# Designing a nanobody against V-type ATP synthase subunit F

The target was V-type ATP synthase subunit F from Mycoplasmatota.

Target sequence: MNNKMDIVAIGTNDTVLLFSAVGCVPIIKESLAEVEKTIFQLAKKSKIIFIDEELYEKIPETIETYQSSLFPMIIPVPMKEDGIGVGLKKVQKNVEKAIGINIF

Starting nanobody, numbered sequentially along the chain: DVQLVESGGGLVQPGGSLRLSCAASGDISSILVMGWYRQAPGKQRELVATITRSGGTYYADSVKGRFTISRDNAKNTVYLQMNSLRPEDTAVYYCNAFRVDEDYESYHYWGQGTLVTVSS

This is the structural model for those sequences.
């Protein structure tokens, strides 16, 4: 199992924990300020940051800061209960492409 | 550390049911997610079902509606109720527990597996 912070998933509640099943290190942060601080800290460690699409929409300046960088890629995914399956499949496909195998 | 022991596997006819159990022991207070994975011969290990510490669940499309994951916190045990079993469900089923430490290092713990064979 990958124990590096190459691929992370950021959300606001326990739903993000499900992303451990598709190769992400899940991170729960409850405020926008904490989310932005976490992205700043991860910028030098992570290659891909999946983030709750609702959070993504609320931090456009932070997203813009990293648009020109090769890493990290910040990718919005649905994490609401009615969209979580779509989010998990999107992440699984991106992780499998990045490493070339299913890691579970 | 965490130790996981699976039980409940066996031979069953198509359409039948089995209930798998996974008993967790050791440092279980830090576990965030538990789940079931399976691996058929010659195939990659695949996710079957997961349950978070708050009770949120997810199921692979191939088992949704037929399998149910549940947890008994008093017994530190996770169950997989498998109904309407099909030959393609034949696999070794592994229990998994997941945690993250304060440095965001991830840890997956695996049981030894329990064999489920679905055949006529």
């Amino acid at each position: 199992m990958n124990n590096k912070m190459d691929i992370v998933a950021i959300g606001t509640n326990d739903t993000v924990l499900l992303f451990s099943a598709v190769g992400c290190v899940p991170i729960i942060k409850e405020s926008l300020a904490e989310v932005e601080k976490t992205i700043f800290q991860l910028a030098k460690k992570s290659k891909i940051i999946f983030i709750d699409e609702e959070l993504y929409e609320k931090i456009p300046e932070t997203i813009e800061t990293y648009q020109s960088s090769l890493f990290p890629m910040i990718i919005p995914v649905p994490m609401k209960e009615d969209g979580i399956g779509v989010g998990l499949k999107k992440v699984q496909k991106n992780v499998e492409k990045a490493i070339g195998i299913n890691i579970f | 550390d965490v130790q996981l022991v699976e039980s409940g596997g066996g031979l069953v006819q198509p359409g039948g049911s089995l209930r798998l159990s996974c008993a967790a022991s050791g440092d279980i207070s830090s576990i965030l997610v538990m789940g079931w994975y399976r691996q058929a011969p010659g195939k990659q290990r695949e996710l079957v079902a997961t349950i978070t510490r708050s009770g949120g669940t997810y199921y692979a499309d191939s088992v949704k509606g037929r399998f149910t994951i549940s947890r008994d916190n008093a017994k530190n045990t996770v169950y997989l109720q498998m109904n309407s079993l099909r030959p393609e469900d034949t696999a070794v089923y592994y229990c998994n527990a997941f945690r993250v430490d304060e440095d965001y290092e991830s840890y997956h713990y695996w049981g030894q597996g329990t064999l489920v064979t679905v055949s006529s």

Every structure and every effect on binding described here is a computed estimate, and none was measured.

## Leu32→Asp and Thr50→Met

The first candidate combined Leu32→Asp in CDR1 with Thr50→Met in CDR2, and computed binding went up. Asp32 lay against the target's Leu17, as leucine had. Thr50 had only grazed the target's Leu18 and Ala21, whereas the longer, nonpolar methionine packed against both, a plausible source of the gain. Nearby, the binder's Thr52 gained a hydrogen bond to the target's Asp14, while Arg53 lost its salt bridge to that residue. Neither mutation could be credited alone, and both entered the parent sequence, the best design so far.

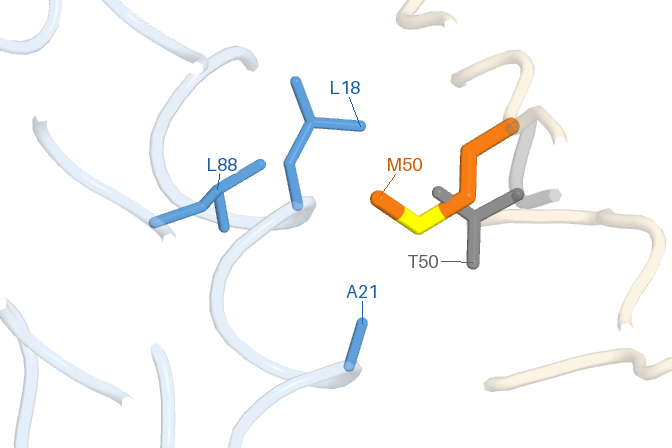
Thr50→Met beside Leu18, Ala21 and Leu88, with the old side chain in gray, the new one in orange and target residues in blue. The close-ups each come from a single predicted structure, whose polar contacts are dashed; the text goes by what most predictions agree on, which may be fewer bonds.

## Phe98→Arg

In CDR3, Phe98→Arg was predicted to be tolerated, with little change either way. Phenylalanine had rested on the target's Ser20 and Pro26, while arginine lay against Ser20 and Ala21. The binder's Val100 took up contact with Pro26, perhaps compensating for the missing ring, although its Gln44 lost touch with the target's Asn102. The parent sequence kept Phe98.

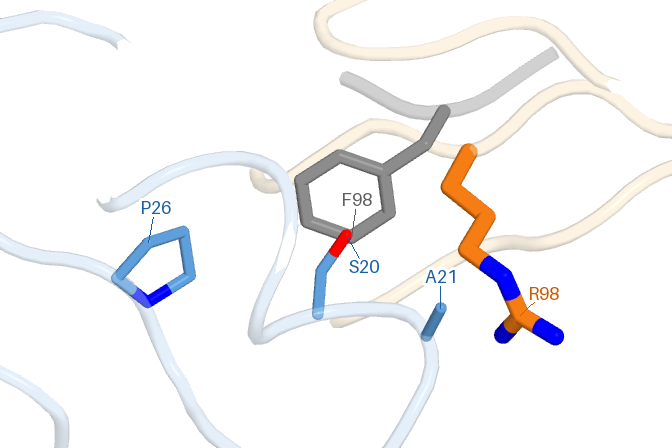
Phe98→Arg with the target's Ser20, Ala21 and Pro26.

## Val33→Leu and Tyr104→Met

With Val33→Leu in CDR1 and Tyr104→Met in CDR3, predicted affinity was far lower, and the nanobody could not be placed reliably on the target. In the parent sequence, Val33 touched the target's Leu17, and the Tyr104 ring covered its Met5, Val25 and Ile27. Leucine may have crowded the first site, or flexible methionine may have replaced the flat ring poorly. Both mutations were discarded.

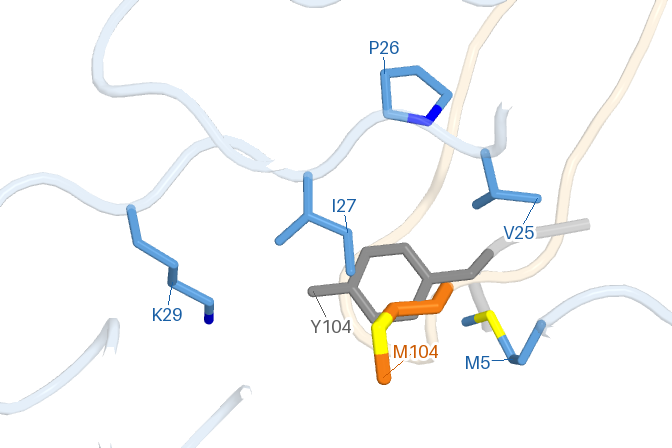
Tyr104→Met near the target's Met5, Val25, Pro26, Ile27 and Lys29.

## Met50→Leu and Thr52→Ser

Two CDR2 mutations, Met50→Leu and Thr52→Ser, together had a strongly negative predicted effect. No dependable binding arrangement emerged. Both original residues had packed against the target's Leu18, with Met50 also reaching Ala21 and Thr52 hydrogen bonding to Asp14. Leucine is shorter and more branched than methionine, and serine lacks threonine's methyl group, so either could have loosened the fit around Leu18. Neither was kept.

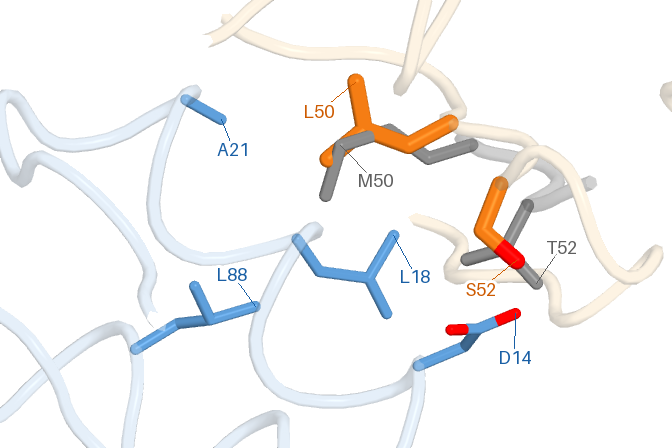
Met50→Leu and Thr52→Ser with the target's Asp14, Leu18, Ala21 and Leu88.

## Gly56→Ser

Predicted affinity was higher with Gly56→Ser in CDR2. Glycine had made no consistent contact, but serine formed a hydrogen bond to the target's Asp14, and the binder's Thr52 also settled against that residue. A small hydroxyl group is a natural partner for a carboxylate, which probably explains the benefit, despite the loss of contact between the binder's Gln44 and the target's Asn102. Ser56 joined the parent sequence.

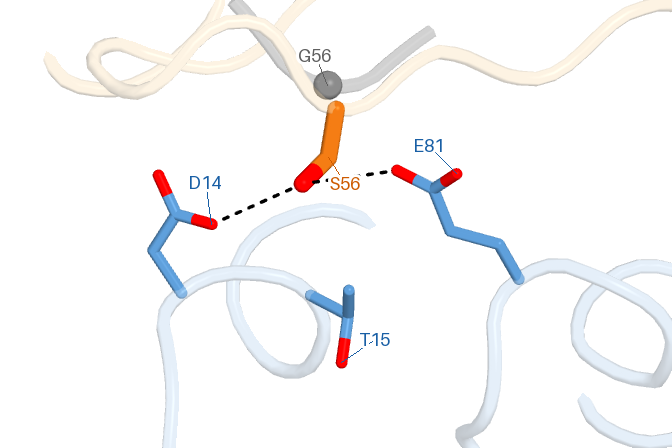
Gly56→Ser near the target's Asp14, Thr15 and Glu81.

## Asp32→Ser

Computed binding went down when the CDR1 mutation Asp32→Ser was introduced. Serine still touched the target's Leu17. Elsewhere, the binder's Ser54 lost a backbone hydrogen bond to the target's Asp14, and His108 gained one to the backbone of the target's Ser20. This exchange offered no clear explanation, and Asp32 stayed.

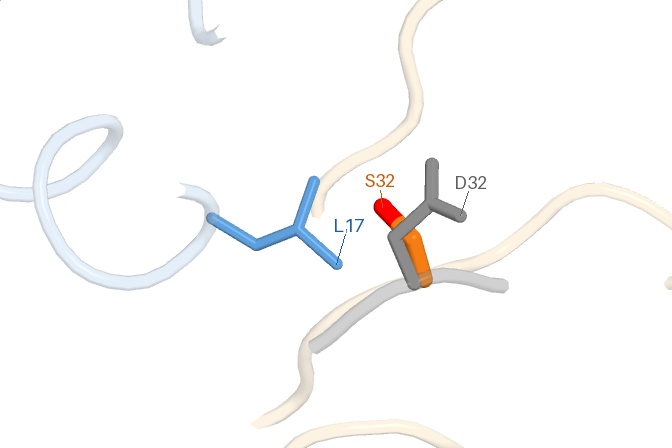
Asp32→Ser beside the target's Leu17.

## Ser54→His

The CDR2 mutation Ser54→His was predicted to be advantageous. Serine had hydrogen bonded to the target's Asp14 through both its backbone and its side chain. Histidine offered a hydrogen bond and also laid its ring against Asp14, while the binder's Thr52 gained contact with the target's Leu17. A larger polar side chain seemed to help by covering more surface while still suiting the carboxylate. His54 was carried forward.

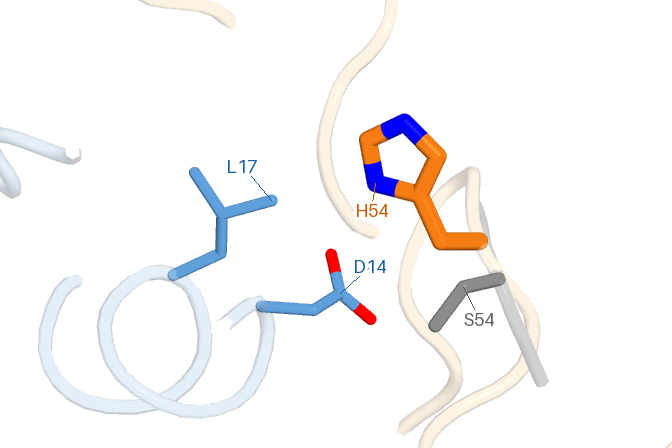
Ser54→His with the target's Asp14 and Leu17.

## Ile51→Val

Ile51→Val, also in CDR2, had a positive predicted effect. Neither side chain made lasting contact with the target, so the contacts did not explain it. Position 51 usually faces into a nanobody's core, and removing one carbon may have adjusted how its neighbors Met50 and Thr52 were presented. Val51 became part of the parent sequence.

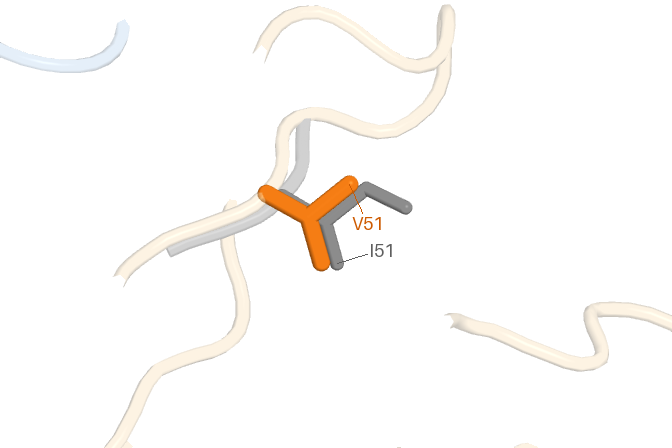
Ile51→Val, with no target residue close enough to be drawn.

## Tyr58→Met

For Tyr58→Met in CDR2, computed binding went down sharply. Tyrosine had lain against the target's Gly85 and Leu88, whereas methionine touched Leu18 and Leu88. Glycine leaves an exposed patch of helix backbone that a flat ring can cover well, and a flexible chain was probably a poor substitute. CDR3 also loosened, with Asp103 losing its hydrogen bond to the target's Lys4 and Tyr104 its contact with Val25. Tyr58 was retained.

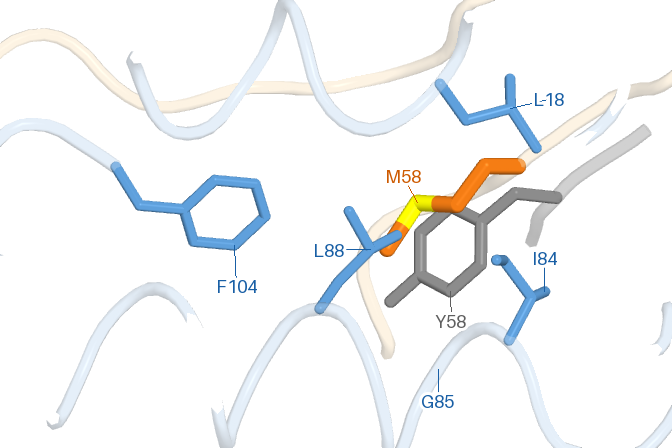
Tyr58→Met among the target's Leu18, Ile84, Gly85, Leu88 and Phe104.

## Asp32→Ser alongside Val51 and His54

Asp32→Ser was tested again, now in the parent sequence containing Val51 and His54, and predicted affinity was much lower. Serine again kept the contact with the target's Leu17, and the binder's Val100 gained one with Pro26. Nothing in these contacts accounted for the drop, but two different backgrounds had now favored aspartate over serine. The candidate was set aside.

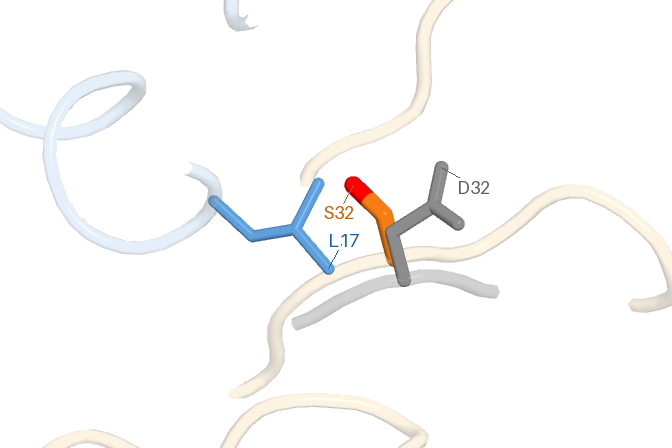
Asp32→Ser next to the target's Leu17.

## Tyr58→Leu and Ser106→Trp

Pairing Tyr58→Leu in CDR2 with Ser106→Trp in CDR3 was predicted to be severely damaging, and left the complex without a trustworthy structure. Leucine removed the ring that had covered the target's Gly85 and Leu88, echoing the methionine result. Tryptophan also added considerable bulk where serine had just brushed the target's Val25. Either could have been responsible, and the parent sequence was unchanged.

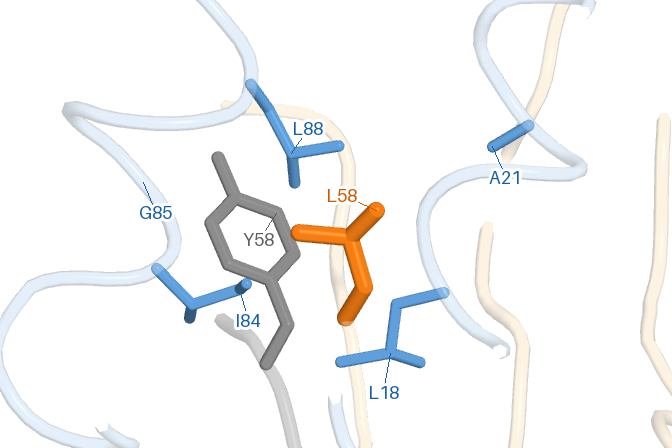
Tyr58→Leu near the target's Leu18, Ala21, Ile84, Gly85 and Leu88.

## Ser56→Phe

The predicted effect of Ser56→Phe in CDR2 was negative. Phenylalanine reached the target's Thr15, Leu18 and Glu81, but could not make serine's hydrogen bond to Asp14. Since serine had also outperformed glycine, a polar partner for Asp14 appeared more valuable here than extra packing on a partly acidic surface. Ser56 remained.

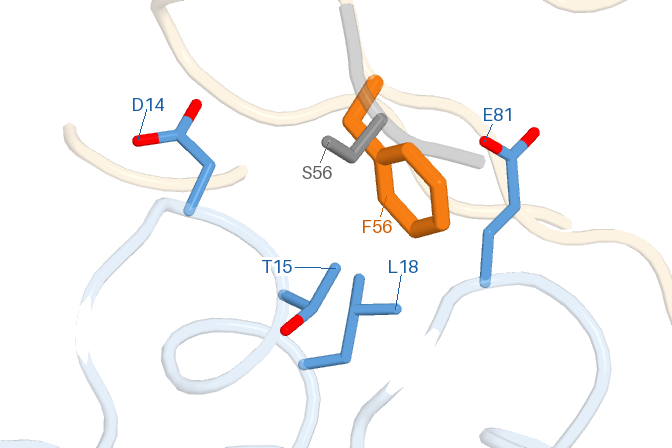
Ser56→Phe with the target's Asp14, Thr15, Leu18 and Glu81.

## Asp32→Glu and Thr57→Ser

A candidate carrying Asp32→Glu in CDR1 and Thr57→Ser in CDR2 had lower predicted affinity. Glutamate preserved both the negative charge and the contact with the target's Leu17. Thr57 had made a backbone hydrogen bond to the target's Glu81, but serine only skimmed Glu81 and Leu18. Threonine's branch may have helped hold that backbone in place, although the longer side chain at position 32 could also have been at fault. Neither mutation was adopted.

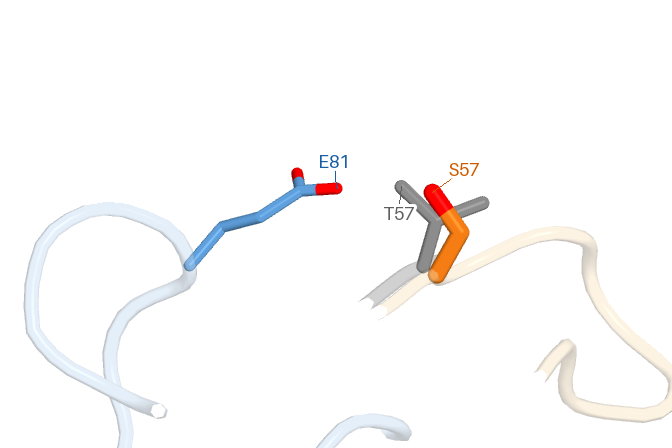
Thr57→Ser beside the target's Glu81.

## His54→Asn

Computed binding stayed about level with His54→Asn in CDR2. In the current parent sequence, histidine packed against the target's Asp14 without a steady hydrogen bond, while asparagine both packed and hydrogen bonded. The extra bond brought no evident gain, suggesting that coverage of Asp14 by a medium-sized polar group was what mattered. His54 was left in place.

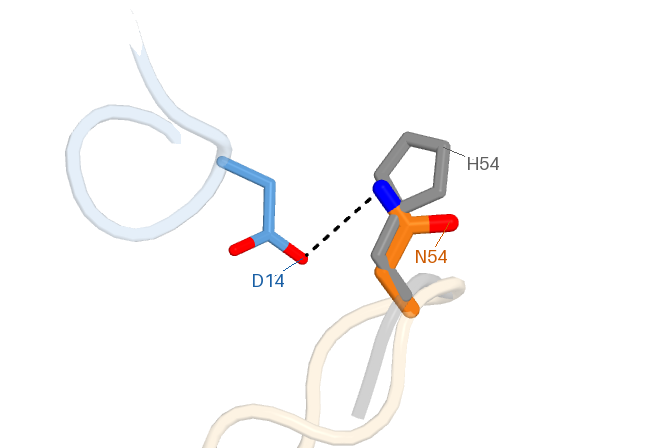
His54→Asn beside the target's Asp14.

## Asp103→Gly

The CDR3 mutation Asp103→Gly had an essentially neutral predicted effect. Aspartate had hydrogen bonded to the target's Lys4 through its own backbone, and glycine did the same. The acidic side chain therefore seemed dispensable, even close to a lysine. With nothing gained, the parent sequence kept Asp103.

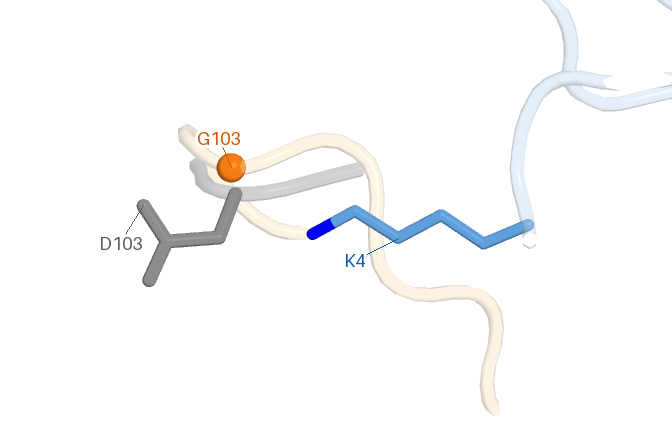
Asp103→Gly near the target's Lys4.

## Val33→Phe

Predicted affinity was far lower with Val33→Phe in CDR1, and no reliable placement on the target was found. Valine had fitted against the target's Leu17, and a phenyl ring probably needed more room than that helix allowed. This single mutation also made crowding a credible explanation for the earlier candidate containing Leu33. Val33 stayed.

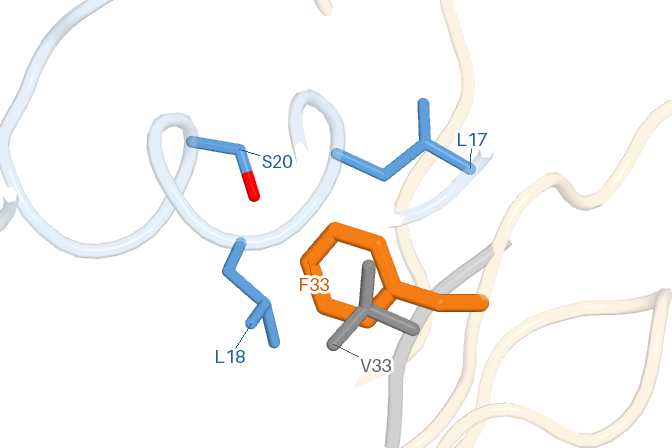
Val33→Phe near the target's Leu17, Leu18 and Ser20.

## Asp32→Ile and Asp103→Pro

Asp32→Ile in CDR1 and Asp103→Pro in CDR3 were together predicted to be highly damaging. Isoleucine touched the target's Pro26 as well as Leu17, but proline lost the backbone hydrogen bond to Lys4. The binder's Tyr58 and Tyr104 also slipped off the target's Gly85 and Val25, respectively. Proline lacks an amide hydrogen and restricts the backbone, so it may have disrupted a loop that accepted glycine. However, every candidate that replaced Asp32 had fared worse, so the cause remained uncertain. Both mutations were dropped.

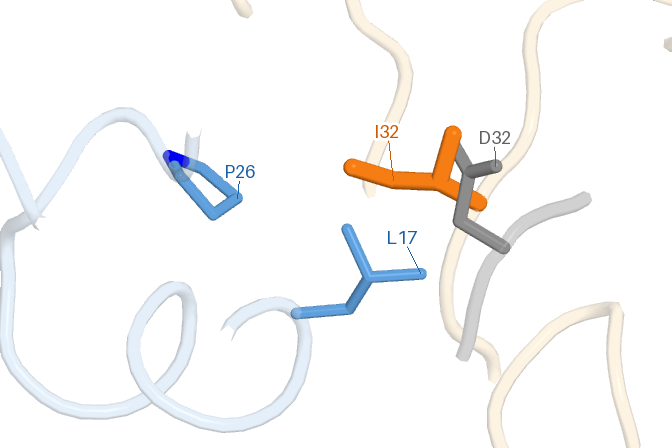
Asp32→Ile with the target's Leu17 and Pro26.

## Ile28→Thr and Met50→Thr

Computed binding went down steeply with Ile28→Thr in CDR1 and the CDR2 reversion Met50→Thr. Position 28 had no regular contact with the target in either form. Thr50 again scarcely reached the target's Leu18 and Ala21, and although the binder's Leu47 now touched Ala21, CDR3 lost contacts with the target's Lys4 and Val25. This supported a role for methionine's reach, without excluding an effect of Thr28 on the fold of CDR1. The parent sequence stood.

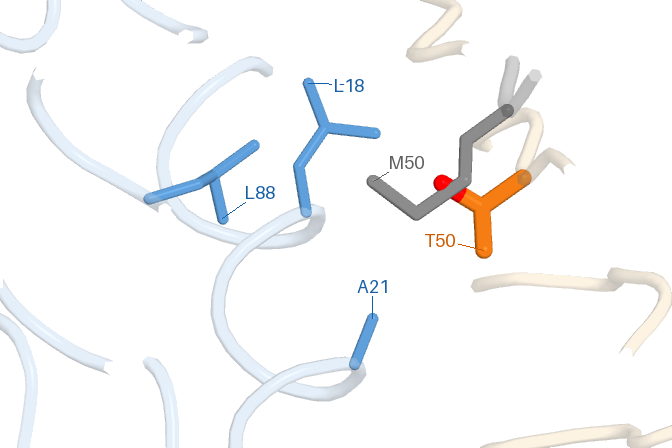
Met50→Thr with the target's Leu18, Ala21 and Leu88.

## Val33→His

The predicted effect of Val33→His in CDR1 was strongly negative. Histidine kept valine's contact with the target's Leu17 and added packing and a hydrogen bond to Ser20, but the nanobody shifted on the target. The binder's Tyr58 left Gly85, its Asp61 lost a salt bridge to Lys89, and its Asp103 lost the hydrogen bond to Lys4. As with leucine and phenylalanine, the likely problem was excess size, here exchanging a local gain for losses across the interface. The mutation was not kept.

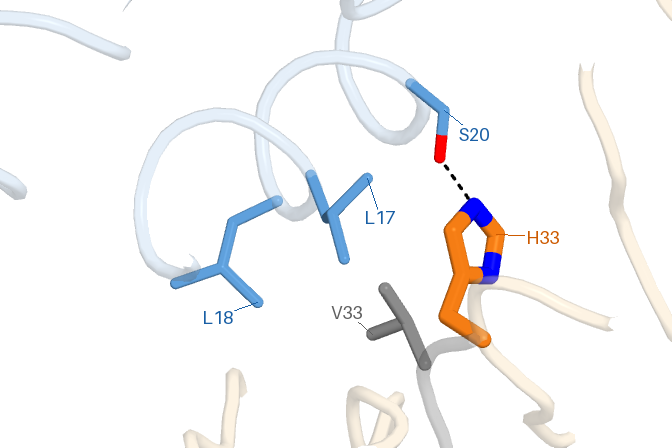
Val33→His near the target's Leu17, Leu18 and Ser20.

## The final design and what the predictions favored

The best design carried Leu32→Asp, Thr50→Met, Ile51→Val, Ser54→His and Gly56→Ser. Its predicted affinity was far higher than that of the starting nanobody, and its interface was modelled with confidence.

Final sequence: DVQLVESGGGLVQPGGSLRLSCAASGDISSIDVMGWYRQAPGKQRELVAMVTRHGSTYYADSVKGRFTISRDNAKNTVYLQMNSLRPEDTAVYYCNAFRVDEDYESYHYWGQGTLVTVSS

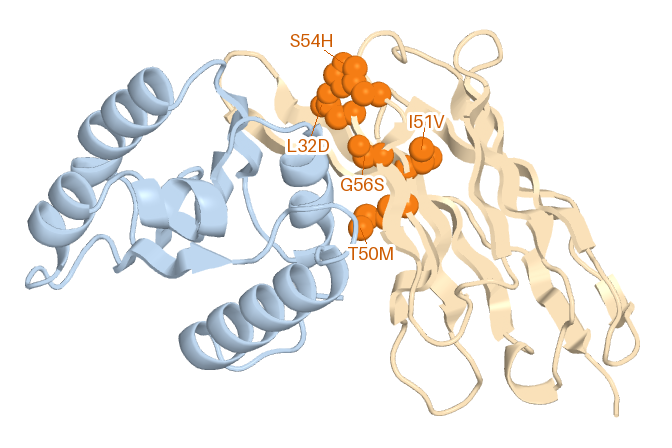
The final complex, with the target in pale blue, the binder in pale orange and the side chains that differ from the start as orange spheres.

The center of the modelled interface was the target's helical stretch from Asp14 to Ala21. Around Asp14, the predictions favored small to medium polar residues on the binder: Thr52 and Ser56 for hydrogen bonds, and histidine or asparagine at position 54. Against Leu17, Leu18 and Ala21, they favored a compact valine at binder position 33 and, less conclusively, a long nonpolar methionine at 50. Aspartate at 32 and valine at 51 were also preferred, for reasons the contacts did not reveal.

On one flank, the predictions favored the ring of the binder's Tyr58 over the target's Gly85 and Leu88, with Thr57 bonding to Glu81 and Asp61 pairing with Lys89. On the other, the binder's Tyr104 covered the target's Met5, Val25 and Ile27, while Glu105 and the backbone of residue 103 engaged Lys4. Framework residues Tyr37, Leu47 and Gln44 met the target's Phe104 and Asn102. Among these flanking residues, only positions 58 and 103 were varied alone.

The predictions left room for arginine at binder position 98 and glycine at 103. They argued against enlarging Val33, replacing Asp32 with serine, removing the ring at 58, giving up the hydroxyl at 56 and, more tentatively, placing proline at 103.